# Designing a Nanobody Against an XRE-Family Regulator: A Worked Example

The target is an XRE-family transcriptional regulator from Eubacteriales, possibly one domain of the full protein. Such regulators typically bind DNA through a helix-turn-helix fold. The binder is a nanobody, a single antibody domain whose loops CDR1, CDR2 and CDR3 usually make much of the contact. Structures and binding effects alike were calculated here, not measured.

Target sequence: MPIRYKVNIIAALKEAGYSTYKLRKEKLLGEATLQKFRNEELVSWDNIATVCQLLCCQPGDLMEYIPEQPHPQEGV

Starting nanobody: QVQLAESGGGLVQPGGSLRLSCSASGGDISKSLLGWYRQAPGKQRELVASITDEETGRTNYADSVKGRFTISRDNVEKRVYLEMNNLKPEDTAVYYCNAIRRLVQYWGQGTQVTVSS

The two are predicted to dock like this:
Amino acid sequence: MPIRYKVNIIAALKEAGYSTYKLRKEKLLGEATLQKFRNEELVSWDNIATVCQLLCCQPGDLMEYIPEQPHPQEGV
Amino acid sequence: QVQLAESGGGLVQPGGSLRLSCSASGGDISKSLLGWYRQAPGKQRELVASITDEETGRTNYADSVKGRFTISRDNVEKRVYLEMNNLKPEDTAVYYCNAIRRLVQYWGQGTQVTVSS
């Protein structure tokens, strides 16, 4: 079942003052994790917790469950 | 809706100090990411300092102000402060108070800080 990000994590962190350079320099998130965010791939719960701490938010602010989409063929 | 109001800006000589204050109304900011941003004419708005929610209190500073500026929050009075020491001409900008709750941003009107000899 798809869990998808509902925000651009990298953009949200940058807007809050955490460039990818700063995130690596302060050892908050590694390059592999940052690349997964860029590709909208899932990361560890520890990484989600780090993002929530930095952004003062909850996991549900970052992601949502999207049920399977209806059939693309809908009659007129 | 959270409403933010800045105060404490003004004209100061290089090497001087100012304390900016931001008051919040219309909501609880205890779980908000609070911050100060600044924008000089013709430049993009940049983070100066931020402080996480009341329990964690993690601070973040732009490299250009680290060691000179201090952010703090007053959880009882629902205020956020920016103490600015050893001010430099390049600190001249409009300073904005910011609160983020559930990724929604709230901005103040801004207060001018001018550092000039």

Residues are numbered sequentially along each chain, not by an antibody scheme.

The target's site combines helical residues, including E15, A16, L54, L55 and D61, with loop residues such as V7, G17, Y18, C56 and C57. It offers a greasy patch flanked by the acids E15 and D61.

In the starting model, binder L33 (CDR1) and T52 (CDR2) packed against target C56, and T56 (CDR2) against Q53. In CDR3, R102 formed a salt bridge with D61, L103 filled a pocket lined by V7, L55, C57 and D61, and Q105 hydrogen-bonded to E15. From the framework, L47 packed on G17, Y37 bonded to the backbone of E15, and N60 and Y61 both bonded to K22. Each round altered the best design so far.

## 1. L33F and Q105N

Once the L33F and Q105N variant was adopted, the binder was predicted to bind the target more loosely, so the starting design was kept. L33 had packed on C56 and Q105 had hydrogen-bonded to E15. Neither new side chain could be placed reliably. N105 is shorter than glutamine and may not reach E15, but the two effects cannot be separated.

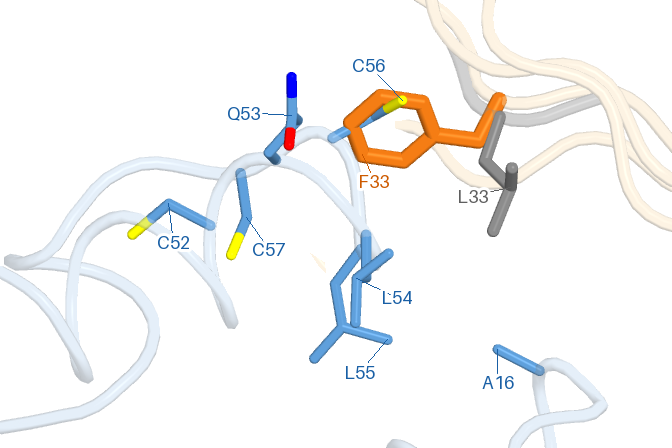
L33F laid onto the earlier design's pose, with the old side chain gray, the new one orange and target residues, including L55 and C56, blue. Throughout, dashed lines are the polar contacts of just the one model drawn; the discussion ignores those that don't recur across predictions.

## 2. S50N and D53S

Adding S50N and D53S to the binder was expected to make binding tighter, and this variant became the best design so far. In CDR2, S50 had only brushed A16, whereas N50 hydrogen-bonded to that residue's backbone. Residue 53 stayed at the edge of C56 before and after. The longer, polar asparagine probably helped, though D53S was not tested separately.

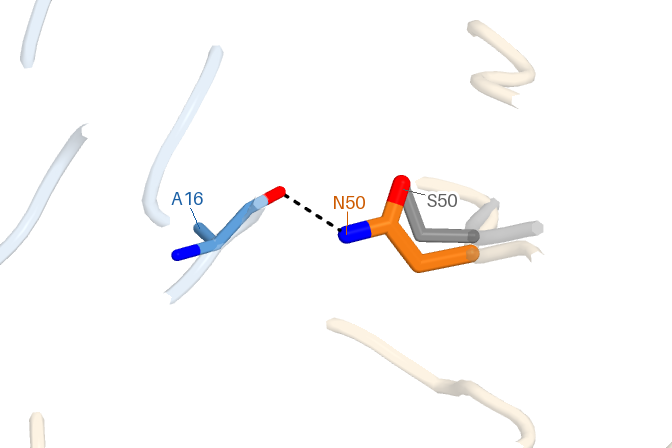
S50N beside target residue A16.

## 3. S32V and R102Y

Variant S32V plus R102Y, modelled against the target, showed a large loss in affinity, and the round 2 design was retained. S32 (CDR1) had lain near C56, while R102 had packed on D61 and paired with its charge. Neither replacement had a trustworthy position. Tyrosine cannot supply arginine's positive charge to D61, a plausible cost, but S32V may have contributed.

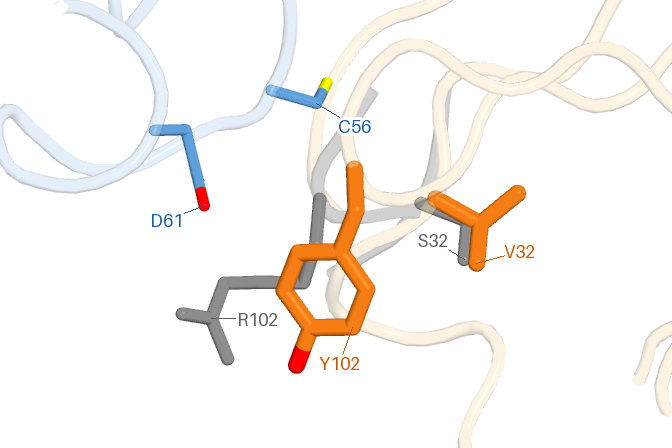
R102Y and S32V, with target residues C56 and D61.

## 4. N50A and R58W

For binding to the target, N50A with R58W was predicted to be very harmful, and the best design so far was unchanged. N50 had bonded to the backbone of A16; alanine's side chain cannot hydrogen-bond. R58, also in CDR2, had made only light contact around Y18, E26, L28, Q53 and L54. The model settled on no position for either newcomer, so the blame cannot be divided.

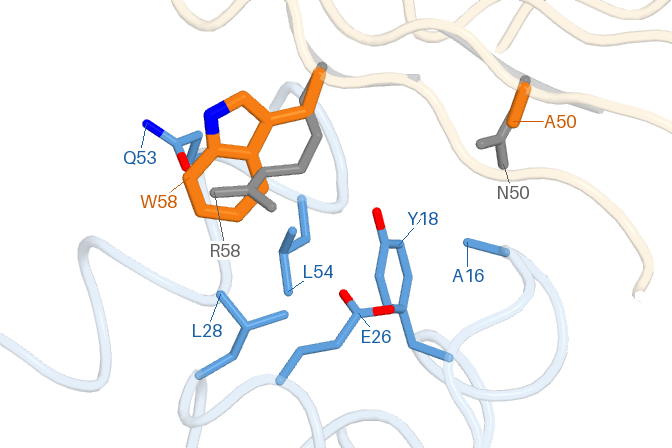
R58W and N50A laid onto the earlier design's pose, with target residues including A16, E26 and L28.

## 5. S32T and L103Y

It was through S32T and L103Y that the binder was modified, and its predicted affinity for the target fell steeply; the variant was dropped. L103 had been buried among V7, L55, C57 and D61, while S32 sat loosely by C56. Tyrosine is bulkier and more polar than leucine, and may have suited that pocket poorly. With both new side chains unresolved, this remains tentative.

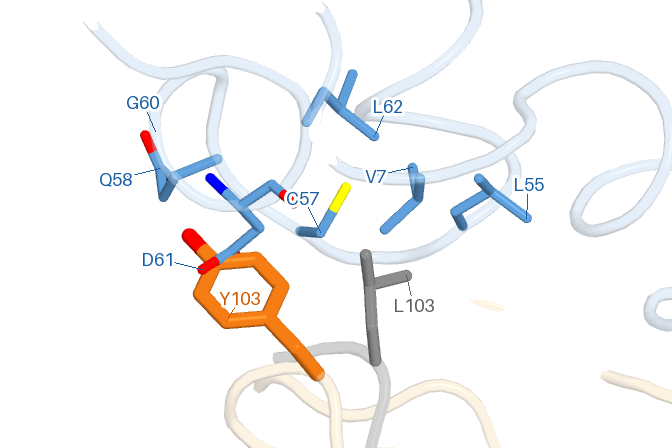
L103Y laid onto the earlier design's pose, with target residues including V7, L55, C57 and D61.

## 6. T56E and R102M

Once the T56E and R102M variant was adopted, the binder was predicted to bind far more loosely, and the round 2 design stayed in place. T56 had packed on Q53, and R102 had formed its salt bridge with D61. Methionine is uncharged, so that pairing could not survive. Neither new side chain was placed with confidence, and the share owed to T56E is unknown.

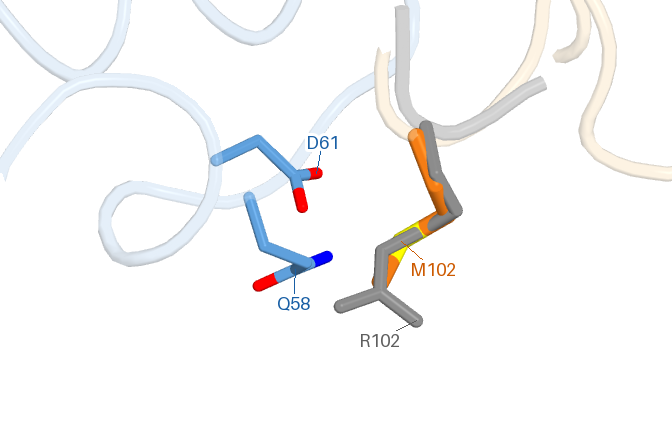
R102M laid onto the earlier design's pose, with target residues Q58 and D61.

## 7. S32I and N50P

Adding S32I and N50P to the binder was expected to make binding much weaker, so neither was carried forward. N50 had held the backbone of A16, and S32 had sat near C56. Proline's side chain offers no hydrogen bond to replace asparagine's, which may explain part of the loss. The positions of I32 and P50 were both uncertain.

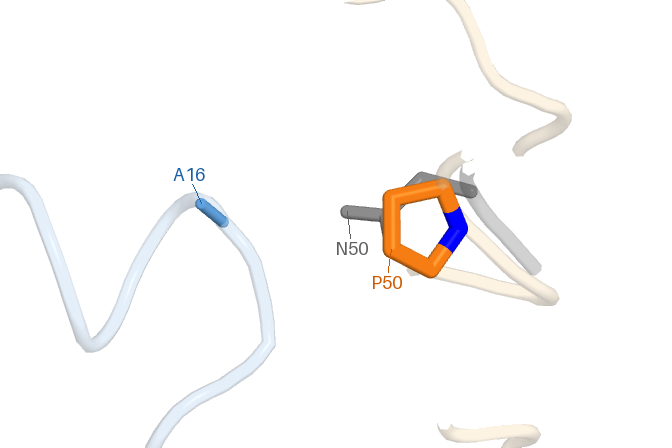
N50P laid onto the earlier design's pose, beside target residue A16.

## 8. R102M

Variant R102M, modelled alone against the target, showed a loss in affinity, and the best design so far kept its arginine. Here the new side chain was resolved: M102 still packed on D61, but the salt bridge was gone. R58 gained packing on L28, evidently without compensating. The likeliest reason is that an uncharged side chain satisfies an acid less well.

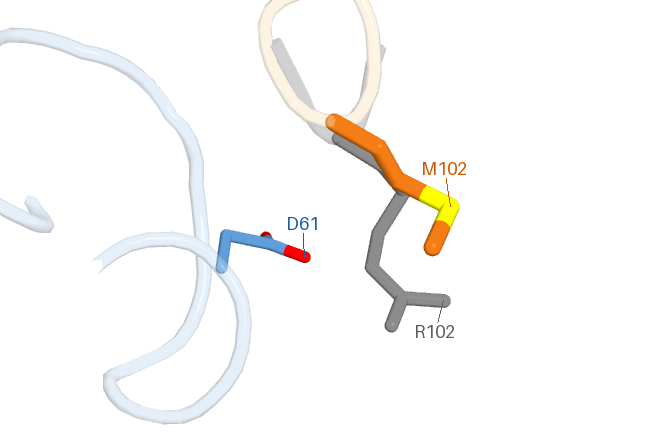
R102M beside target residue D61.

## 9. S32W and L33I

For binding to the target, S32W with L33I was predicted to be very harmful, and the design was left as it stood. S32 had touched C56 lightly, and its neighbor L33 had packed on it. Neither replacement settled into a dependable position. Tryptophan is far larger than serine and may have crowded the site, but the effect of L33I cannot be isolated.

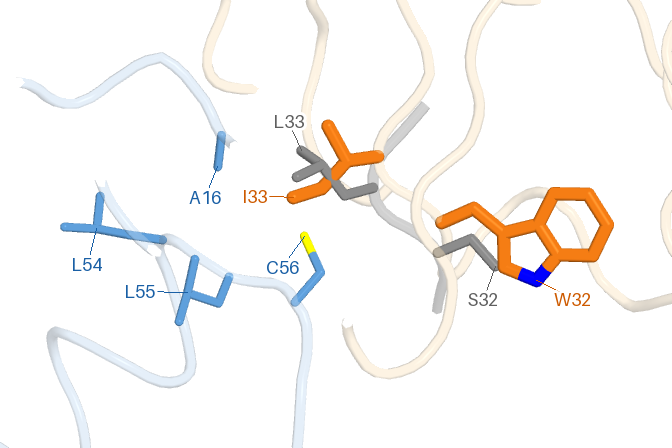
L33I and S32W, with target residues A16, L54, L55 and C56.

## 10. L33F and S53N

It was through L33F and S53N that the binder was modified, and its predicted affinity for the target fell sharply; both were discarded. L33 had packed on C56, with S53 at that residue's margin. Phenylalanine is also greasy but bulkier, so size may have been the problem. With no reliable position for F33 or N53, the contacts do not settle the matter.

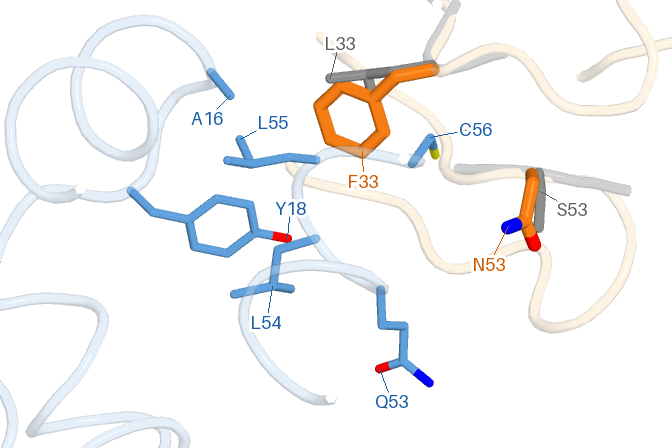
L33F and S53N laid onto the earlier design's pose, with target residues including A16, L55 and C56.

## 11. L33W

Once the L33W variant was adopted, the binder was predicted to bind the target far more loosely, and L33 was kept. This was a single replacement, so the loss belongs to it. Leucine had packed on C56; tryptophan found no well-defined place. Its much greater bulk is the probable reason.

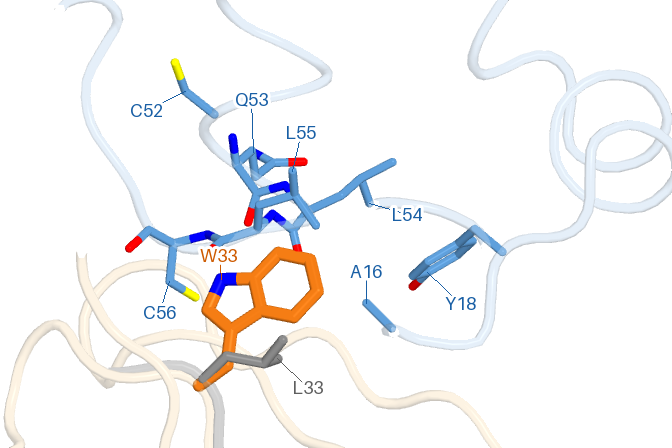
L33W laid onto the earlier design's pose, with target residues including A16, L55 and C56.

## 12. R102F and L103Q

Adding R102F and L103Q to the binder was expected to make binding much weaker, so the best design so far did not change. R102 had supplied charge to D61, and L103 had packed against V7, L55, C57 and D61. Phenylalanine brings no charge, and glutamine puts a polar group where a greasy one had been. Either could have hurt; neither new side chain was placed securely.

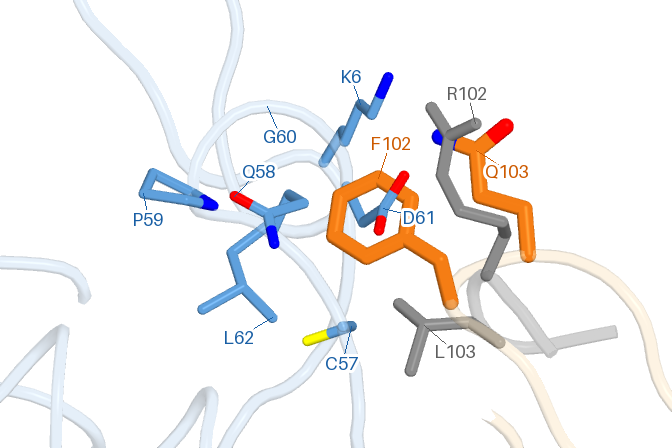
R102F and L103Q laid onto the earlier design's pose, with target residues including C57, Q58 and D61.

## 13. Q105E

Variant Q105E, modelled against the target, showed a large loss in affinity, and Q105 was retained. The neutral glutamine had hydrogen-bonded to E15. Glutamate is similar in size but normally negative, like E15 itself, so repulsion between the two is the likely cause. The model gave no firm position for E105.

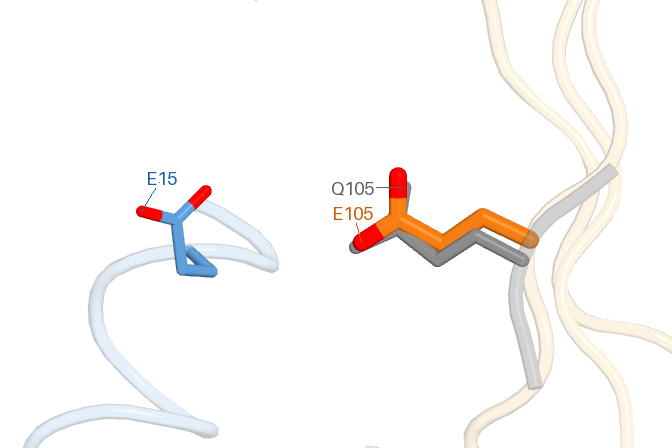
Q105E beside target residue E15.

## 14. R102H

For binding to the target, R102H was predicted to be beneficial, and it became the best design so far. H102 gave up arginine's salt bridge but still packed on D61 and hydrogen-bonded to it. Nearby, R101 gained a hydrogen bond to the backbone of C56. Keeping a polar link to D61 while gaining one at C56 may account for the improvement.

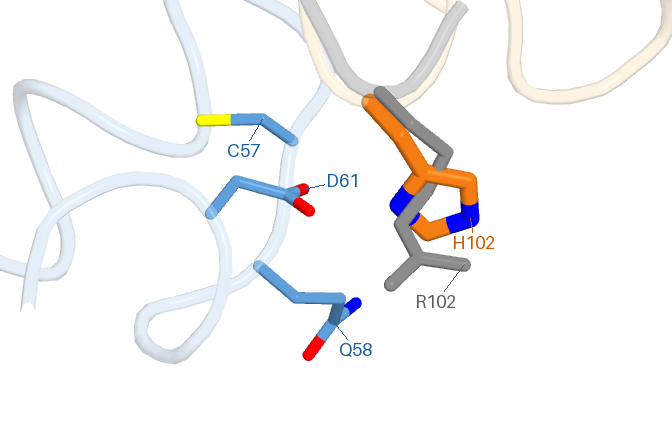
R102H, with target residues C57, Q58 and D61.

## 15. G57L and I100K

It was through G57L and I100K that the binder was modified, and its predicted affinity for the target rose; this variant became the new best. Residue 57 (CDR2) had no steady target contact before or after. I100 (CDR3) had skimmed C56; K100 lay near both C56 and E15, where its positive charge may help. Elsewhere, L33 also packed on L55, N60 bonded to the backbone of A16, and H102 and C56 joined backbone to backbone. The contribution of each replacement is unresolved.

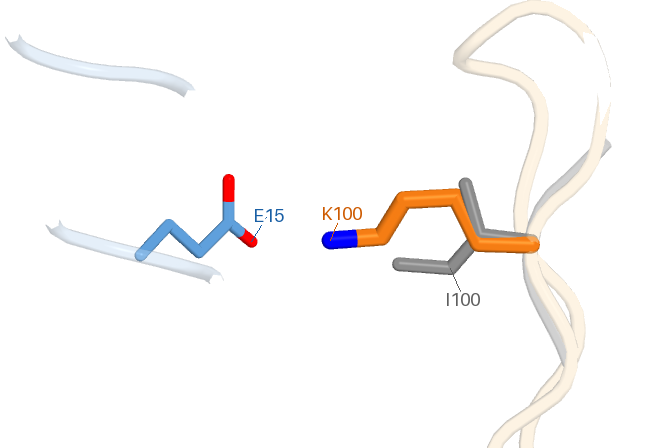
I100K beside target residue E15.

## 16. N50V and S53Y

Once the N50V and S53Y variant was adopted, the binder was predicted to bind the target far more loosely, and the round 15 design was kept. V50 merely grazed A16, having lost asparagine's hydrogen bond. Y53 did pack on C56, but H102 lost its backbone bond to C56 and its packing on Q58. Valine's nonpolar side chain cannot restore the lost bond, though Y53 may also have disturbed the site.

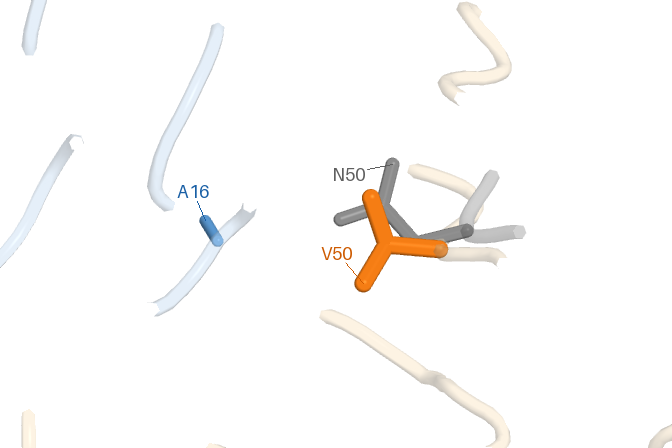
N50V beside target residue A16.

## The best design

The round 15 design finished as the best overall, with predicted binding far stronger than the starting design's. It carries S50N, D53S, G57L, I100K and R102H, and its modelled interface is moderately confident.

Final nanobody: QVQLAESGGGLVQPGGSLRLSCSASGGDISKSLLGWYRQAPGKQRELVANITSEETLRTNYADSVKGRFTISRDNVEKRVYLEMNNLKPEDTAVYYCNAKRHLVQYWGQGTQVTVSS

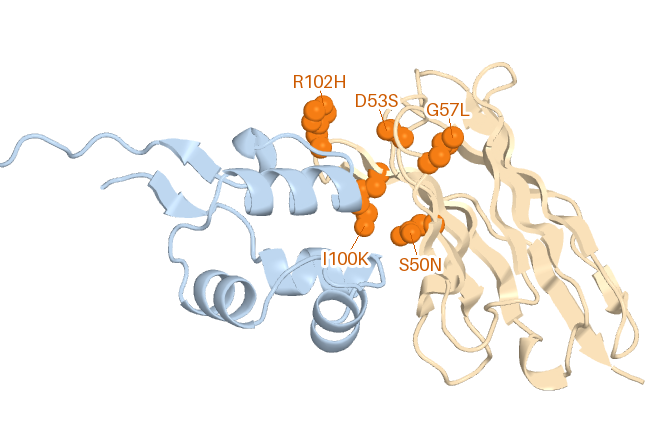
The whole final complex, target pale blue and binder pale orange, with the side chains that differ from the start as orange spheres.

## What this target wants from a binder

The predictions favor a compact greasy core with polar contacts around it. At position 33, leucine suits L55 and C56; tryptophan alone was predicted to be very costly, and phenylalanine and isoleucine lost in combination. At 103, leucine fits the pocket of V7, L55, C57 and D61, while tyrosine and glutamine appeared only in losing pairs.

Around that core, polar character matters. Position 50 favors asparagine, which reaches the backbone of A16; alanine, proline and valine all lost, though always with a partner. Position 102 should offer D61 a polar partner: histidine was predicted to beat arginine, and methionine alone fell short. Near E15, neutral glutamine at 105 is favored and glutamate is best avoided, while lysine at 100 is promising but unproven by itself.

Replacements at S32 also lost every time, but never alone, so caution there is provisional. Y37, L47, T52, N60 and Y61 contribute contacts in the final model and were never varied; keeping them is the prudent choice.